The target is a bacterial SET domain-containing protein-lysine N-methyltransferase.

Target sequence: MQRESDSYLTPKAESRRKPNGQMGIFAREPIARDEIVAVWGGEILTRAELEQLPERYQQYTMQVEEDFFLGGLGEDATNYFNHSCDPNVGLEGQMVLRALRNIAPEEEICFDYATCDGSAYDEFECHCGAPSCRKRVTGNDWRIPELWEKYRGYFLPYLQRRIDRLKP

Starting nanobody, numbered sequentially along the chain: QLQLVESGGGLVQAGGSLRLSCTASGSDYTMGWFRQGPGKEREFVAVIRSEDDIQYYVDSVKGRFTISRDNAKNTLYLQMNSLKSEDTAVYYCAALDEDYTYYGYWGKGTRVTVSS

Folding the sequences together gives this model.
């Protein structure tokens, strides 16, 4: 059978509506540390093209370079990965989500948007509930030095280049 | 604030059975059992979903362990049969948080030792 989207989502996960009405991605089965959970595909948009999208579709993009974004039409289940300040998957390389730890059934699967977002196009108040919660997710979170070690190997290449220029 | 208290751990010979209990201070939570063996990361064992009682098990315990609950007593159970030495661990009761996103409520654990 052919996939419905340009992206891969492990059959161990699915999209669901949360009690607050927002969508999220949840584990249906246990997912082991180091398993690939998702591989993103989609269209490449320039910043100008992103700014022309209706606002609700802008949230379904991720920044992949200084002026380029990866996005889709919003029908892809992989569009629904939410942010957490204490994530269970990491963004490895350019487009792979890999489990950082064992994930139990019924957990929401989240990554830290600080590892991909480098501008102010998707900022919000964070309610992830983690003890380490930053309270607000911004396009400048990649600048936070504590996250550089926490997410070693999981920042997108363009952000890693920015980080490397900040280090002495 | 949901409180969880485990009981029923102990020493048992391989091939034996043990039943764990977890008393909860509230209801309507998806709940489960996790375990941490010596030198290992905590791992999922079994979960029962609050809305429809659908059950999930880690492969290594399928057919040997049964999760169940008594909603009238707010008590979660784990029936462990055909126990093996690799089942030796501290077993924890856990529940999903109010937003159904992560296991945010945990008991202190009950130790199970399986001797050969």
């Amino acid at each position: 059978m052919q996939r419905e989207s340009d992206s891969y989502l492990t059959p161990k996960a699915e999209s669901r509506r949360k009690p607050n009405g927002q969508m999220g991605i949840f584990a249906r089965e246990p997912i082991a540390r180091d398993e690939i959970v998702a591989v993103w595909g989609g269209e490449i948009l320039t910043r100008a093209e992103l700014e022309q999208l209706p606002e609700r579709y802008q949230q379904y993009t991720m920044q992949v370079e200084e002026d380029f974004f990866l996005g889709g039409l919003g029908e892809d289940a992989t569009n629904y990965f939410n942010h957490s300040c204490d994530p269970n998957v990491g963004l490895e390389g350019q487009m792979v989500l890999r489990a950082l730890r064992n994930i139990a059934p019924e957990e929401e699967i989240c990554f830290d948007y600080a590892t991909c977002d480098g501008s102010a196009y998707d900022e919000f108040e964070c309610h992830c509930g983690a003890p380490s919660c930053r309270k607000r997710v911004t396009g400048n979170d990649w600048r936070i030095p504590e996250l550089w070690e926490k997410y070693r190997g999981y920042f997108l290449p363009y952000l890693q280049r920015r980080i490397d220029r900040l280090k002495p | 604030q949901l409180q969880l208290v485990e009981s029923g751990g102990g020493l048992v010979q391989a091939g034996g059975s043990l039943r764990l209990s977890c008393t909860a201070s509230g209801s309507d939570y998806t709940m489960g059992w996790f375990r941490q063996g010596p030198g290992k990361e905590r791992e999922f064992v079994a979960v029962i979903r609050s809305e429809d009682d659908i059950q999930y098990y880690v492969d290594s315990v399928k057919g040997r362990f049964t999760i169940s609950r008594d909603n009238a007593k707010n008590t979660l159970y784990l029936q462990m049969n055909s126990l093996k030495s690799e089942d030796t661990a501290v077993y924890y009761c856990a529940a999903l948080d109010e937003d159904y996103t992560y296991y945010g409520y945990w008991g202190k654990g009950t130790r199970v030792t399986v001797s050969s």

All structures and effects on binding described here are computed predictions, not laboratory measurements.

The first step gives the binder serine in place of Thr30, arginine in place of Glu51, lysine in place of Ile54 and threonine in place of Tyr100. Thr30 rests against target Glu106 and Tyr100 against target Pro19, while the other two have no stable partner. Together, the substitutions push predicted binding downward, so the starting nanobody remains the working design. The variant cannot be placed reliably on the target, and no single substitution can be blamed.

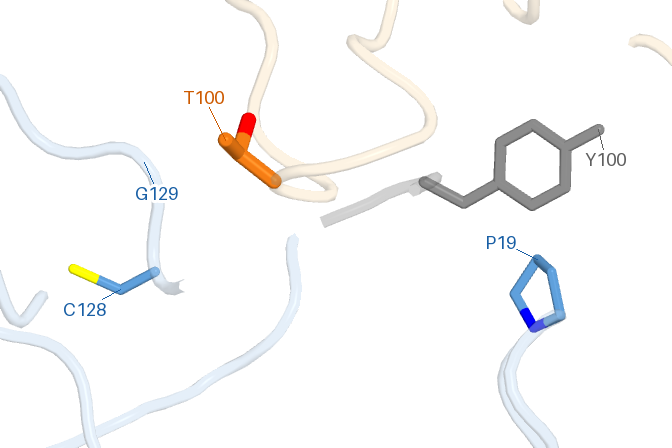
Threonine in place of binder Tyr100, overlaid on the earlier pose, with the old side chain gray, the new one orange and target Pro19, Cys128 and Gly129 blue. In every panel, a dashed line is a polar contact in that particular model; the discussion ignores those that don't recur across predictions.

The second step puts methionine in place of binder Tyr103, which lies against target Ala104 and Glu107 and hydrogen-bonds to the backbone of target Pro105. In the prediction, this variant looks like a far worse binder than the working design. No dependable binding arrangement emerges, probably because methionine offers neither the flat ring nor the hydroxyl that fit this target loop.

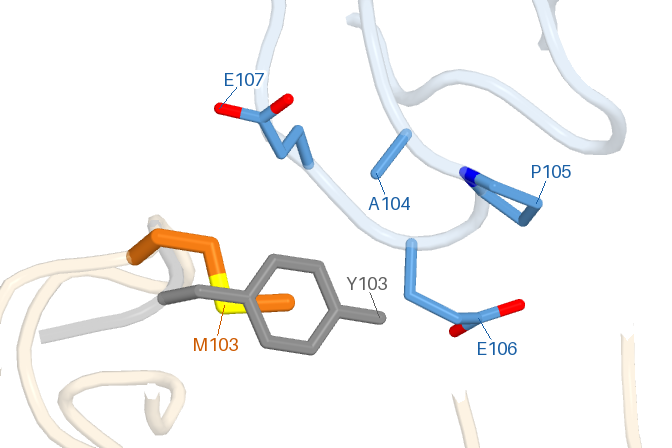
Methionine in place of binder Tyr103, with target Ala104 to Glu107.

Next comes lysine in place of binder Leu96, a residue in contact with target Glu106. Computed binding is essentially unaltered, and leucine stays. Lysine meets the same glutamate without forming a salt bridge, suggesting that its hydrocarbon stem simply stands in for leucine. Contact with target Pro19 passes from binder Tyr100 to binder Glu98.

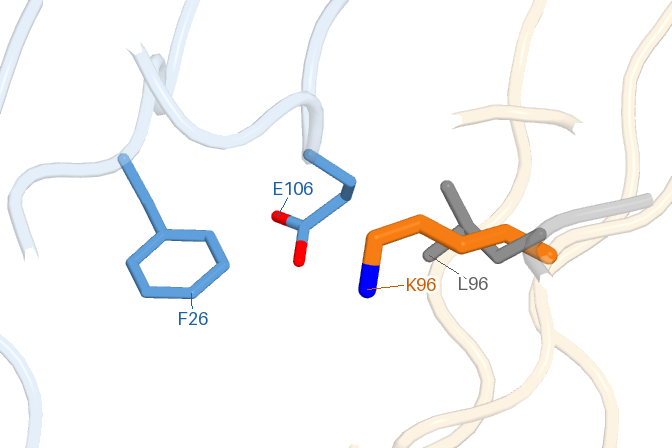
Lysine in place of binder Leu96, with target Phe26 and Glu106.

The fourth step tries glycine in place of binder Thr101, which sits against target Glu108 and shares a backbone-to-backbone hydrogen bond with it. Introduced into this binder, glycine is a large improvement for predicted binding, and it enters the working design. The backbone bond survives while the neighbours find new partners: binder Tyr100 leaves target Pro19 for Cys128 and Gly129, and binder Tyr102 hydrogen-bonds to the backbone of that same Gly129. Glycine has no side chain and allows unusual backbone angles, which plausibly lets the binder loop settle against both target segments at once.

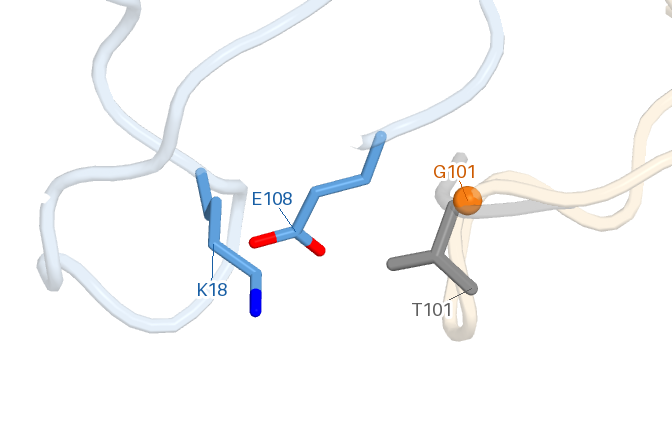
Glycine in place of binder Thr101, with target Lys18 and Glu108.

Another change is made to the binder: serine in place of Glu51, whose negative charge lies near that of target Glu106. The predicted outcome is no appreciable change, and glutamate is retained. Serine makes no lasting contact with the target, so the repulsion it removes was probably minor.

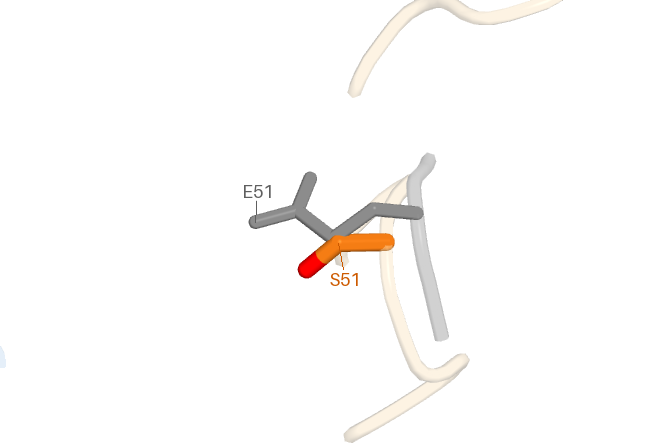
Serine in place of binder Glu51, with no target residue near enough to be drawn.

The sixth step sets arginine in place of binder Tyr100, now lying against target Cys128 and Gly129. Taken alone, this variant is expected to bind about as tightly as the working design, which is kept. Arginine reaches the same residues, although binder Tyr102 no longer nestles against target Gly129. A long side chain can apparently cover this patch as well as a ring does.

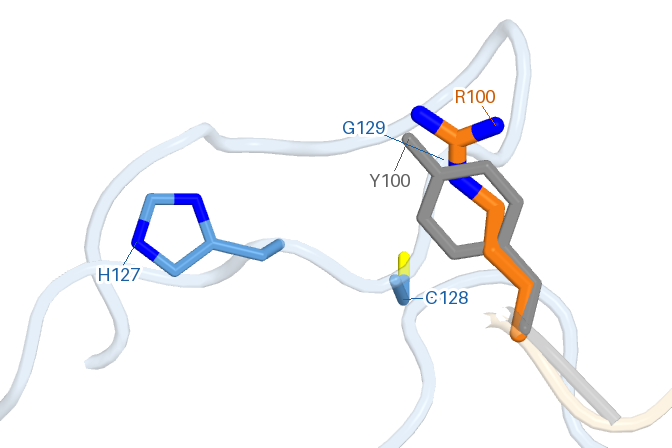
Arginine in place of binder Tyr100, with target His127, Cys128 and Gly129.

The seventh step combines isoleucine in place of Thr30, leucine in place of Gln55, tyrosine in place of Asp99 and arginine in place of Tyr102. Of these binder residues, Thr30 touches target Glu106, Tyr102 touches and hydrogen-bonds to target Gly129, and the others lack regular contacts. Overall, the combination pushes modelled binding upward, and all four substitutions are carried forward.

Binder Leu55 now leans on target Glu106, which Ile30 only grazes. Binder Tyr99 brushes target Lys18 and Pro19, binder Arg102 hydrogen-bonds to the backbone of target Cys128, and binder Tyr56 gains contact with target Pro30. Like-charge pairings also disappear, between binder Arg49 and target Arg16 and between binder Glu51 and target Glu106. New packing and reduced repulsion may both contribute, but their shares cannot be separated.

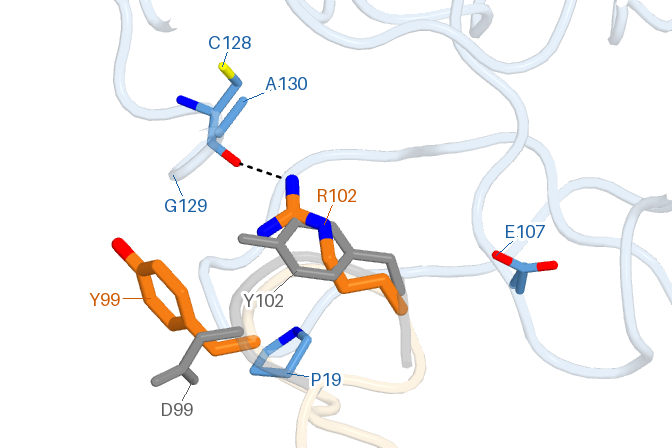
Arginine in place of binder Tyr102 and tyrosine in place of Asp99, with target Pro19, Glu107 and Cys128 to Ala130.

In the eighth step the binder receives arginine in place of Glu51, glycine in place of Asp53, aspartate in place of Tyr99 and threonine in place of Tyr100. The first two positions have no consistent partner, Tyr99 skims target Lys18 and Pro19, and Tyr100 covers target Cys128 and Gly129. As modelled, the variant looks like a worse binder than the working design and is set aside. Binder Thr100 reaches only Cys128, and binder Leu55 leaves target Glu106. Binder Arg102 trades its hydrogen bond for a salt bridge with target Asp86, while coming near the positive charge of target Arg101. A looser hold on the target's Cys128 loop is a plausible cause.

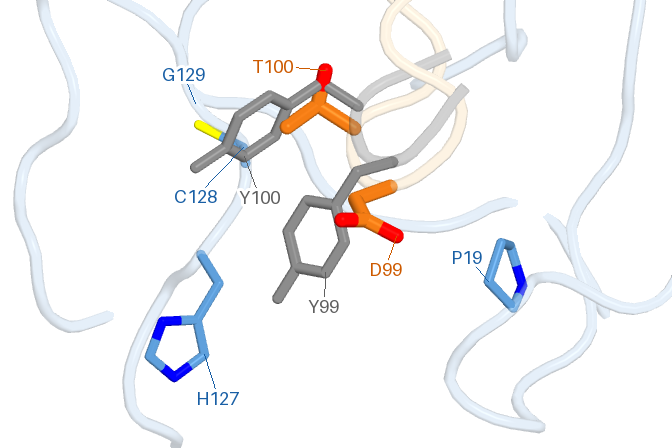
Threonine in place of binder Tyr100 and aspartate in place of Tyr99, with target Pro19 and His127 to Gly129.

The ninth step restores threonine in place of binder Gly101, whose backbone pairs with that of target Glu108. The computed result is weaker binding, so glycine stays. The threonine backbone hydrogen-bonds to target Arg101 instead. Binder Tyr100 loses target Cys128 and Gly129, although binder Tyr99 picks up the former, and binder Phe44 loses target Ala104. This supports the inference that a side chain here disturbs the seating of the whole loop.

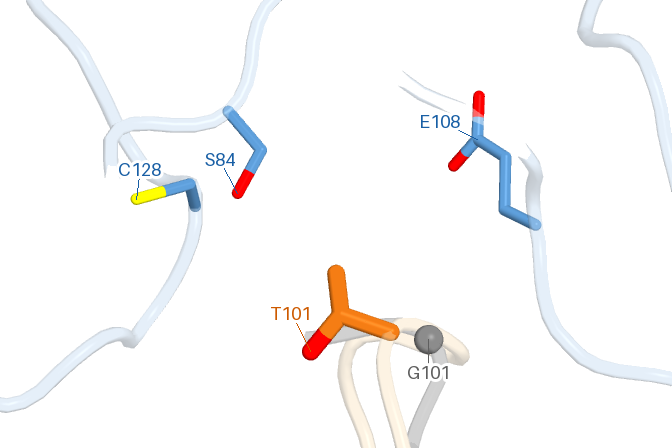
Threonine in place of binder Gly101, with the old binder overlaid on the new pose, beside target Ser84, Glu108 and Cys128.

The tenth step tests phenylalanine in place of binder Tyr103, which still contacts target Ala104 and Glu107 and bonds to the backbone of target Pro105. In this binder, the substitution is a setback for predicted binding and is not adopted. The ring keeps its packing, and only the hydrogen bond disappears. Because the two residues differ by just a hydroxyl, that bond appears valuable in itself.

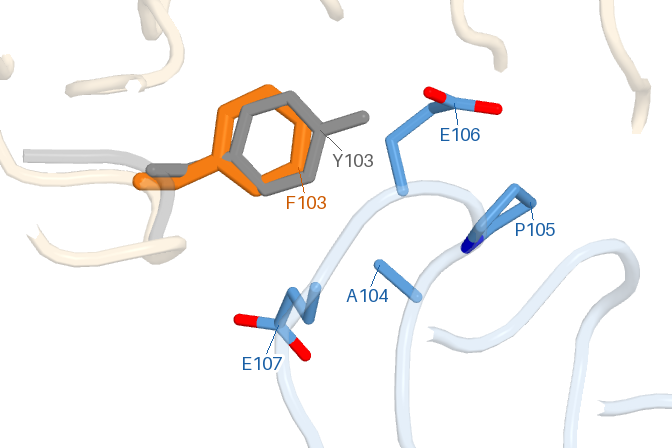
Phenylalanine in place of binder Tyr103, with target Ala104 to Glu107.

Several changes are then made to the binder: tyrosine in place of Ile30, glutamate in place of Arg49, methionine in place of Glu98 and arginine in place of Gly101. Beforehand, Ile30 and Arg49 lightly touch target Glu106, Glu98 just reaches target Pro19, and Gly101 bonds to target Glu108. The outcome for predicted binding is a steep decline, leaving the working design unchanged.

The new contacts nevertheless look attractive. Binder Tyr30 hydrogen-bonds to target Glu106, and binder Arg101 forms a salt bridge with it, keeps the backbone bond and lies against target Phe26 and Glu108. However, this arginine also approaches the like-charged target Arg16, while binder Leu55, Tyr56 and Arg102 lose their links to target Glu106, Pro30 and Cys128, respectively. These costs may outweigh the gains, though no one substitution is shown to be responsible.

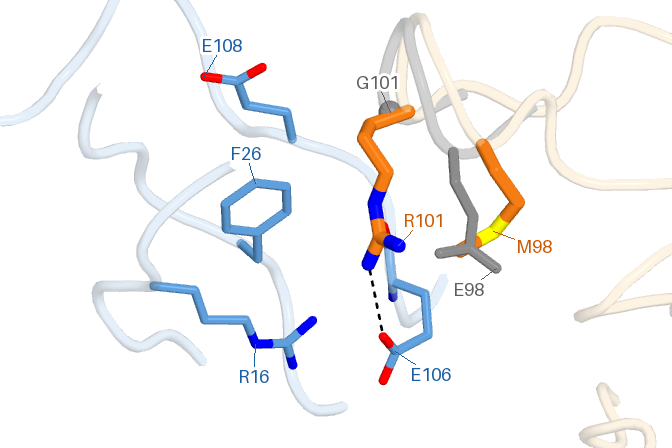
Arginine in place of binder Gly101 and methionine in place of Glu98, with target Arg16, Phe26, Glu106 and Glu108.

The twelfth step puts valine in place of binder Tyr103, the partner of target Ala104, Pro105 and Glu107. Taken alone, the valine variant is expected to bind far less tightly than the working design, and it is dropped. Its placement on the target is uncertain. A short, branched side chain presumably cannot span the surface covered by the ring, and it has no hydroxyl to offer.

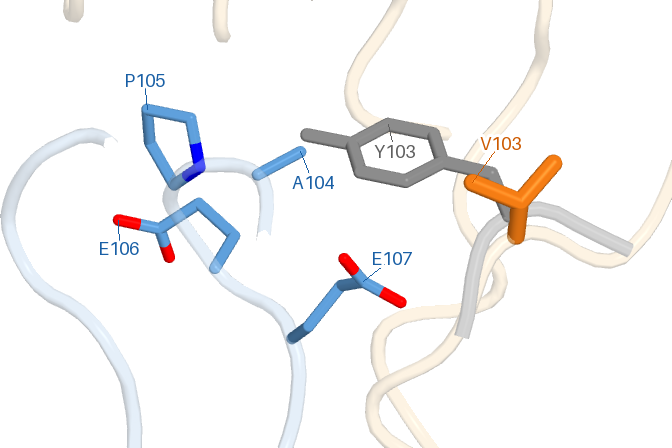
Valine in place of binder Tyr103, overlaid on the earlier pose, with target Ala104 to Glu107.

The thirteenth step gives the binder isoleucine in place of Leu96, phenylalanine in place of Tyr100, tyrosine in place of Arg102 and asparagine in place of Tyr103. Leu96 and Tyr103 engage the target stretch from Ala104 to Glu107, while Tyr100 and Arg102 engage its Cys128 loop. Collectively, the substitutions push computed binding sharply downward, and none is kept. There is no trustworthy complex to inspect. Losing Tyr103 could suffice, given the single substitutions there, but the others may contribute.

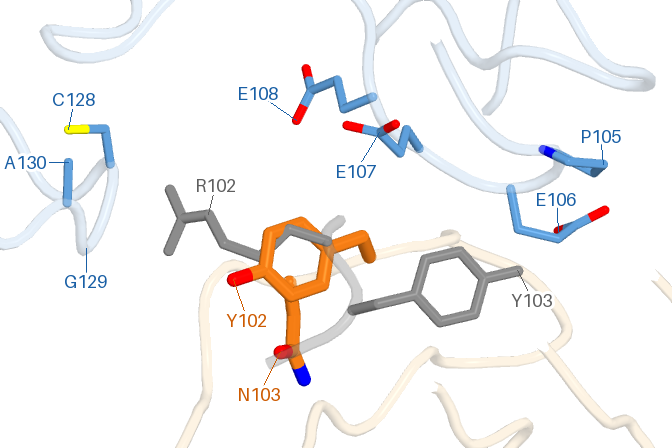
Tyrosine in place of binder Arg102 and asparagine in place of Tyr103, with target Pro105 to Glu108 and Cys128 to Ala130.

The fourteenth step isolates aspartate in place of binder Tyr99, which grazes target Lys18 and Pro19. The modelled variant looks like neither a better nor a worse binder than the working design, so tyrosine remains. Aspartate has no persistent target contact. Position 99 therefore seems unlikely to explain, by itself, the gain in the seventh step or the loss in the eighth.

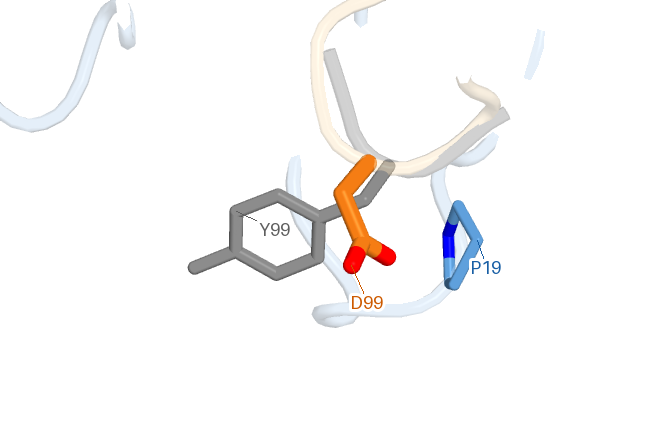
Aspartate in place of binder Tyr99, with target Pro19.

In the fifteenth step the binder takes arginine in place of Glu51, lysine in place of Ile54, aspartate in place of Tyr99 and threonine in place of Tyr100. Only Tyr100 makes firm contact beforehand, with target Cys128 and Gly129. The computation gives weaker binding, and the set is discarded. Binder Arg51 and Lys54 lie near the like charges of target Arg16 and Arg28, respectively. As in the eighth step, binder Thr100 misses target Gly129, binder Leu55 leaves target Glu106, and binder Arg102 moves from target Cys128 to Asp86. The short threonine is a reasonable suspect, but it always appears alongside binder Arg51, so their effects cannot be told apart.

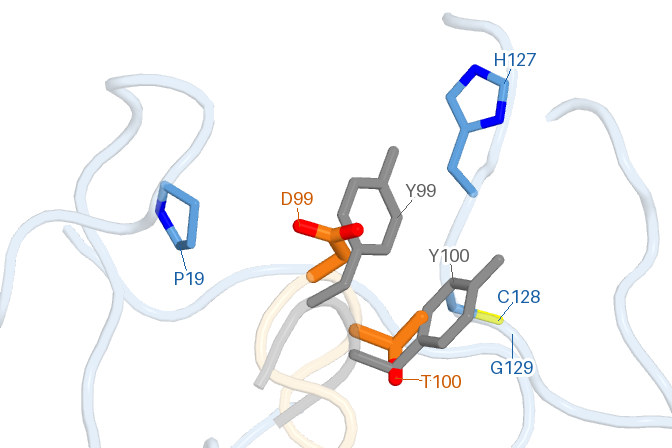
Threonine in place of binder Tyr100 and aspartate in place of Tyr99, with target Pro19 and His127 to Gly129.

The sixteenth step puts proline in place of binder Val47, which only just touches target Pro105. Introduced here, proline is a setback for predicted binding, and valine is retained. Proline sits more snugly against Pro105, and binder Tyr56 bonds to the backbone of target Arg28. However, binder Leu55 loses target Glu106, and binder Arg49 nears target Arg16. The rigid proline may distort the strand that positions these residues.

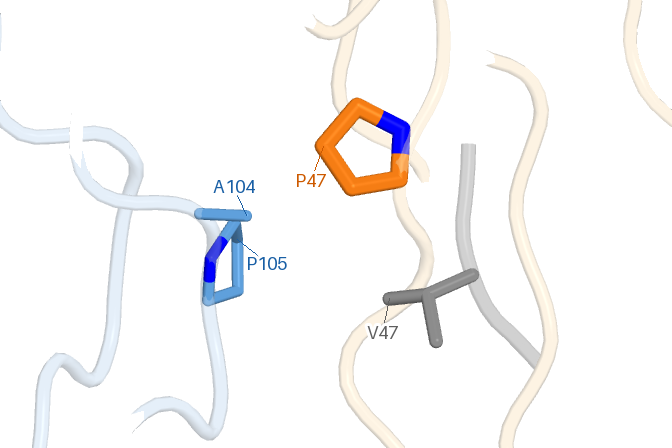
Proline in place of binder Val47, with target Ala104 and Pro105.

The best design overall is that of the seventh step, which differs from the start by carrying Ile30, Leu55, Tyr99, Gly101 and Arg102. It is predicted to bind far better than the starting nanobody, and its interface is modelled with confidence.

Final sequence: QLQLVESGGGLVQAGGSLRLSCTASGSDYIMGWFRQGPGKEREFVAVIRSEDDILYYVDSVKGRFTISRDNAKNTLYLQMNSLKSEDTAVYYCAALDEYYGRYGYWGKGTRVTVSS

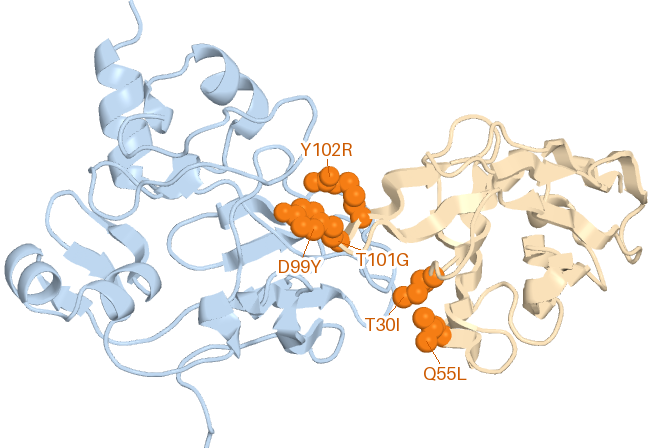
The whole final complex, with the target pale blue, the binder pale orange and the side chains that differ from the start as orange spheres.

The predictions favour a binder that grips the target from Ala104 to Glu108 while also reaching its Cys128 and Gly129. The clearest preferences are for tyrosine at binder position 103, where ring and hydroxyl both seem to count, and glycine at 101, which pairs with the backbone of target Glu108 and appears to let the loop settle. Binder position 100 suits a large side chain, either tyrosine or arginine. Binder Leu55, against target Glu106, and binder Arg102, bonded to target Cys128, are favoured as part of a group, while positions 96 and 99 tolerate the single substitutions tried.

The remaining contacts come from binder residues that are never varied. The aromatic Phe34, Phe44 and Tyr56 together cover target Glu29, Pro30, Ala104 and Pro105, and binder Glu41 forms a salt bridge with target Arg33.

On the binder, the predictions disfavour replacing Tyr103, adding bulk at 101 and placing proline at 47. Less certainly, they disfavour a short residue at 100 and positive charges near target Arg16 or Arg28. Preserving the hydrogen bonds to the target's backbone and the packing around them appears to matter more than adding salt bridges.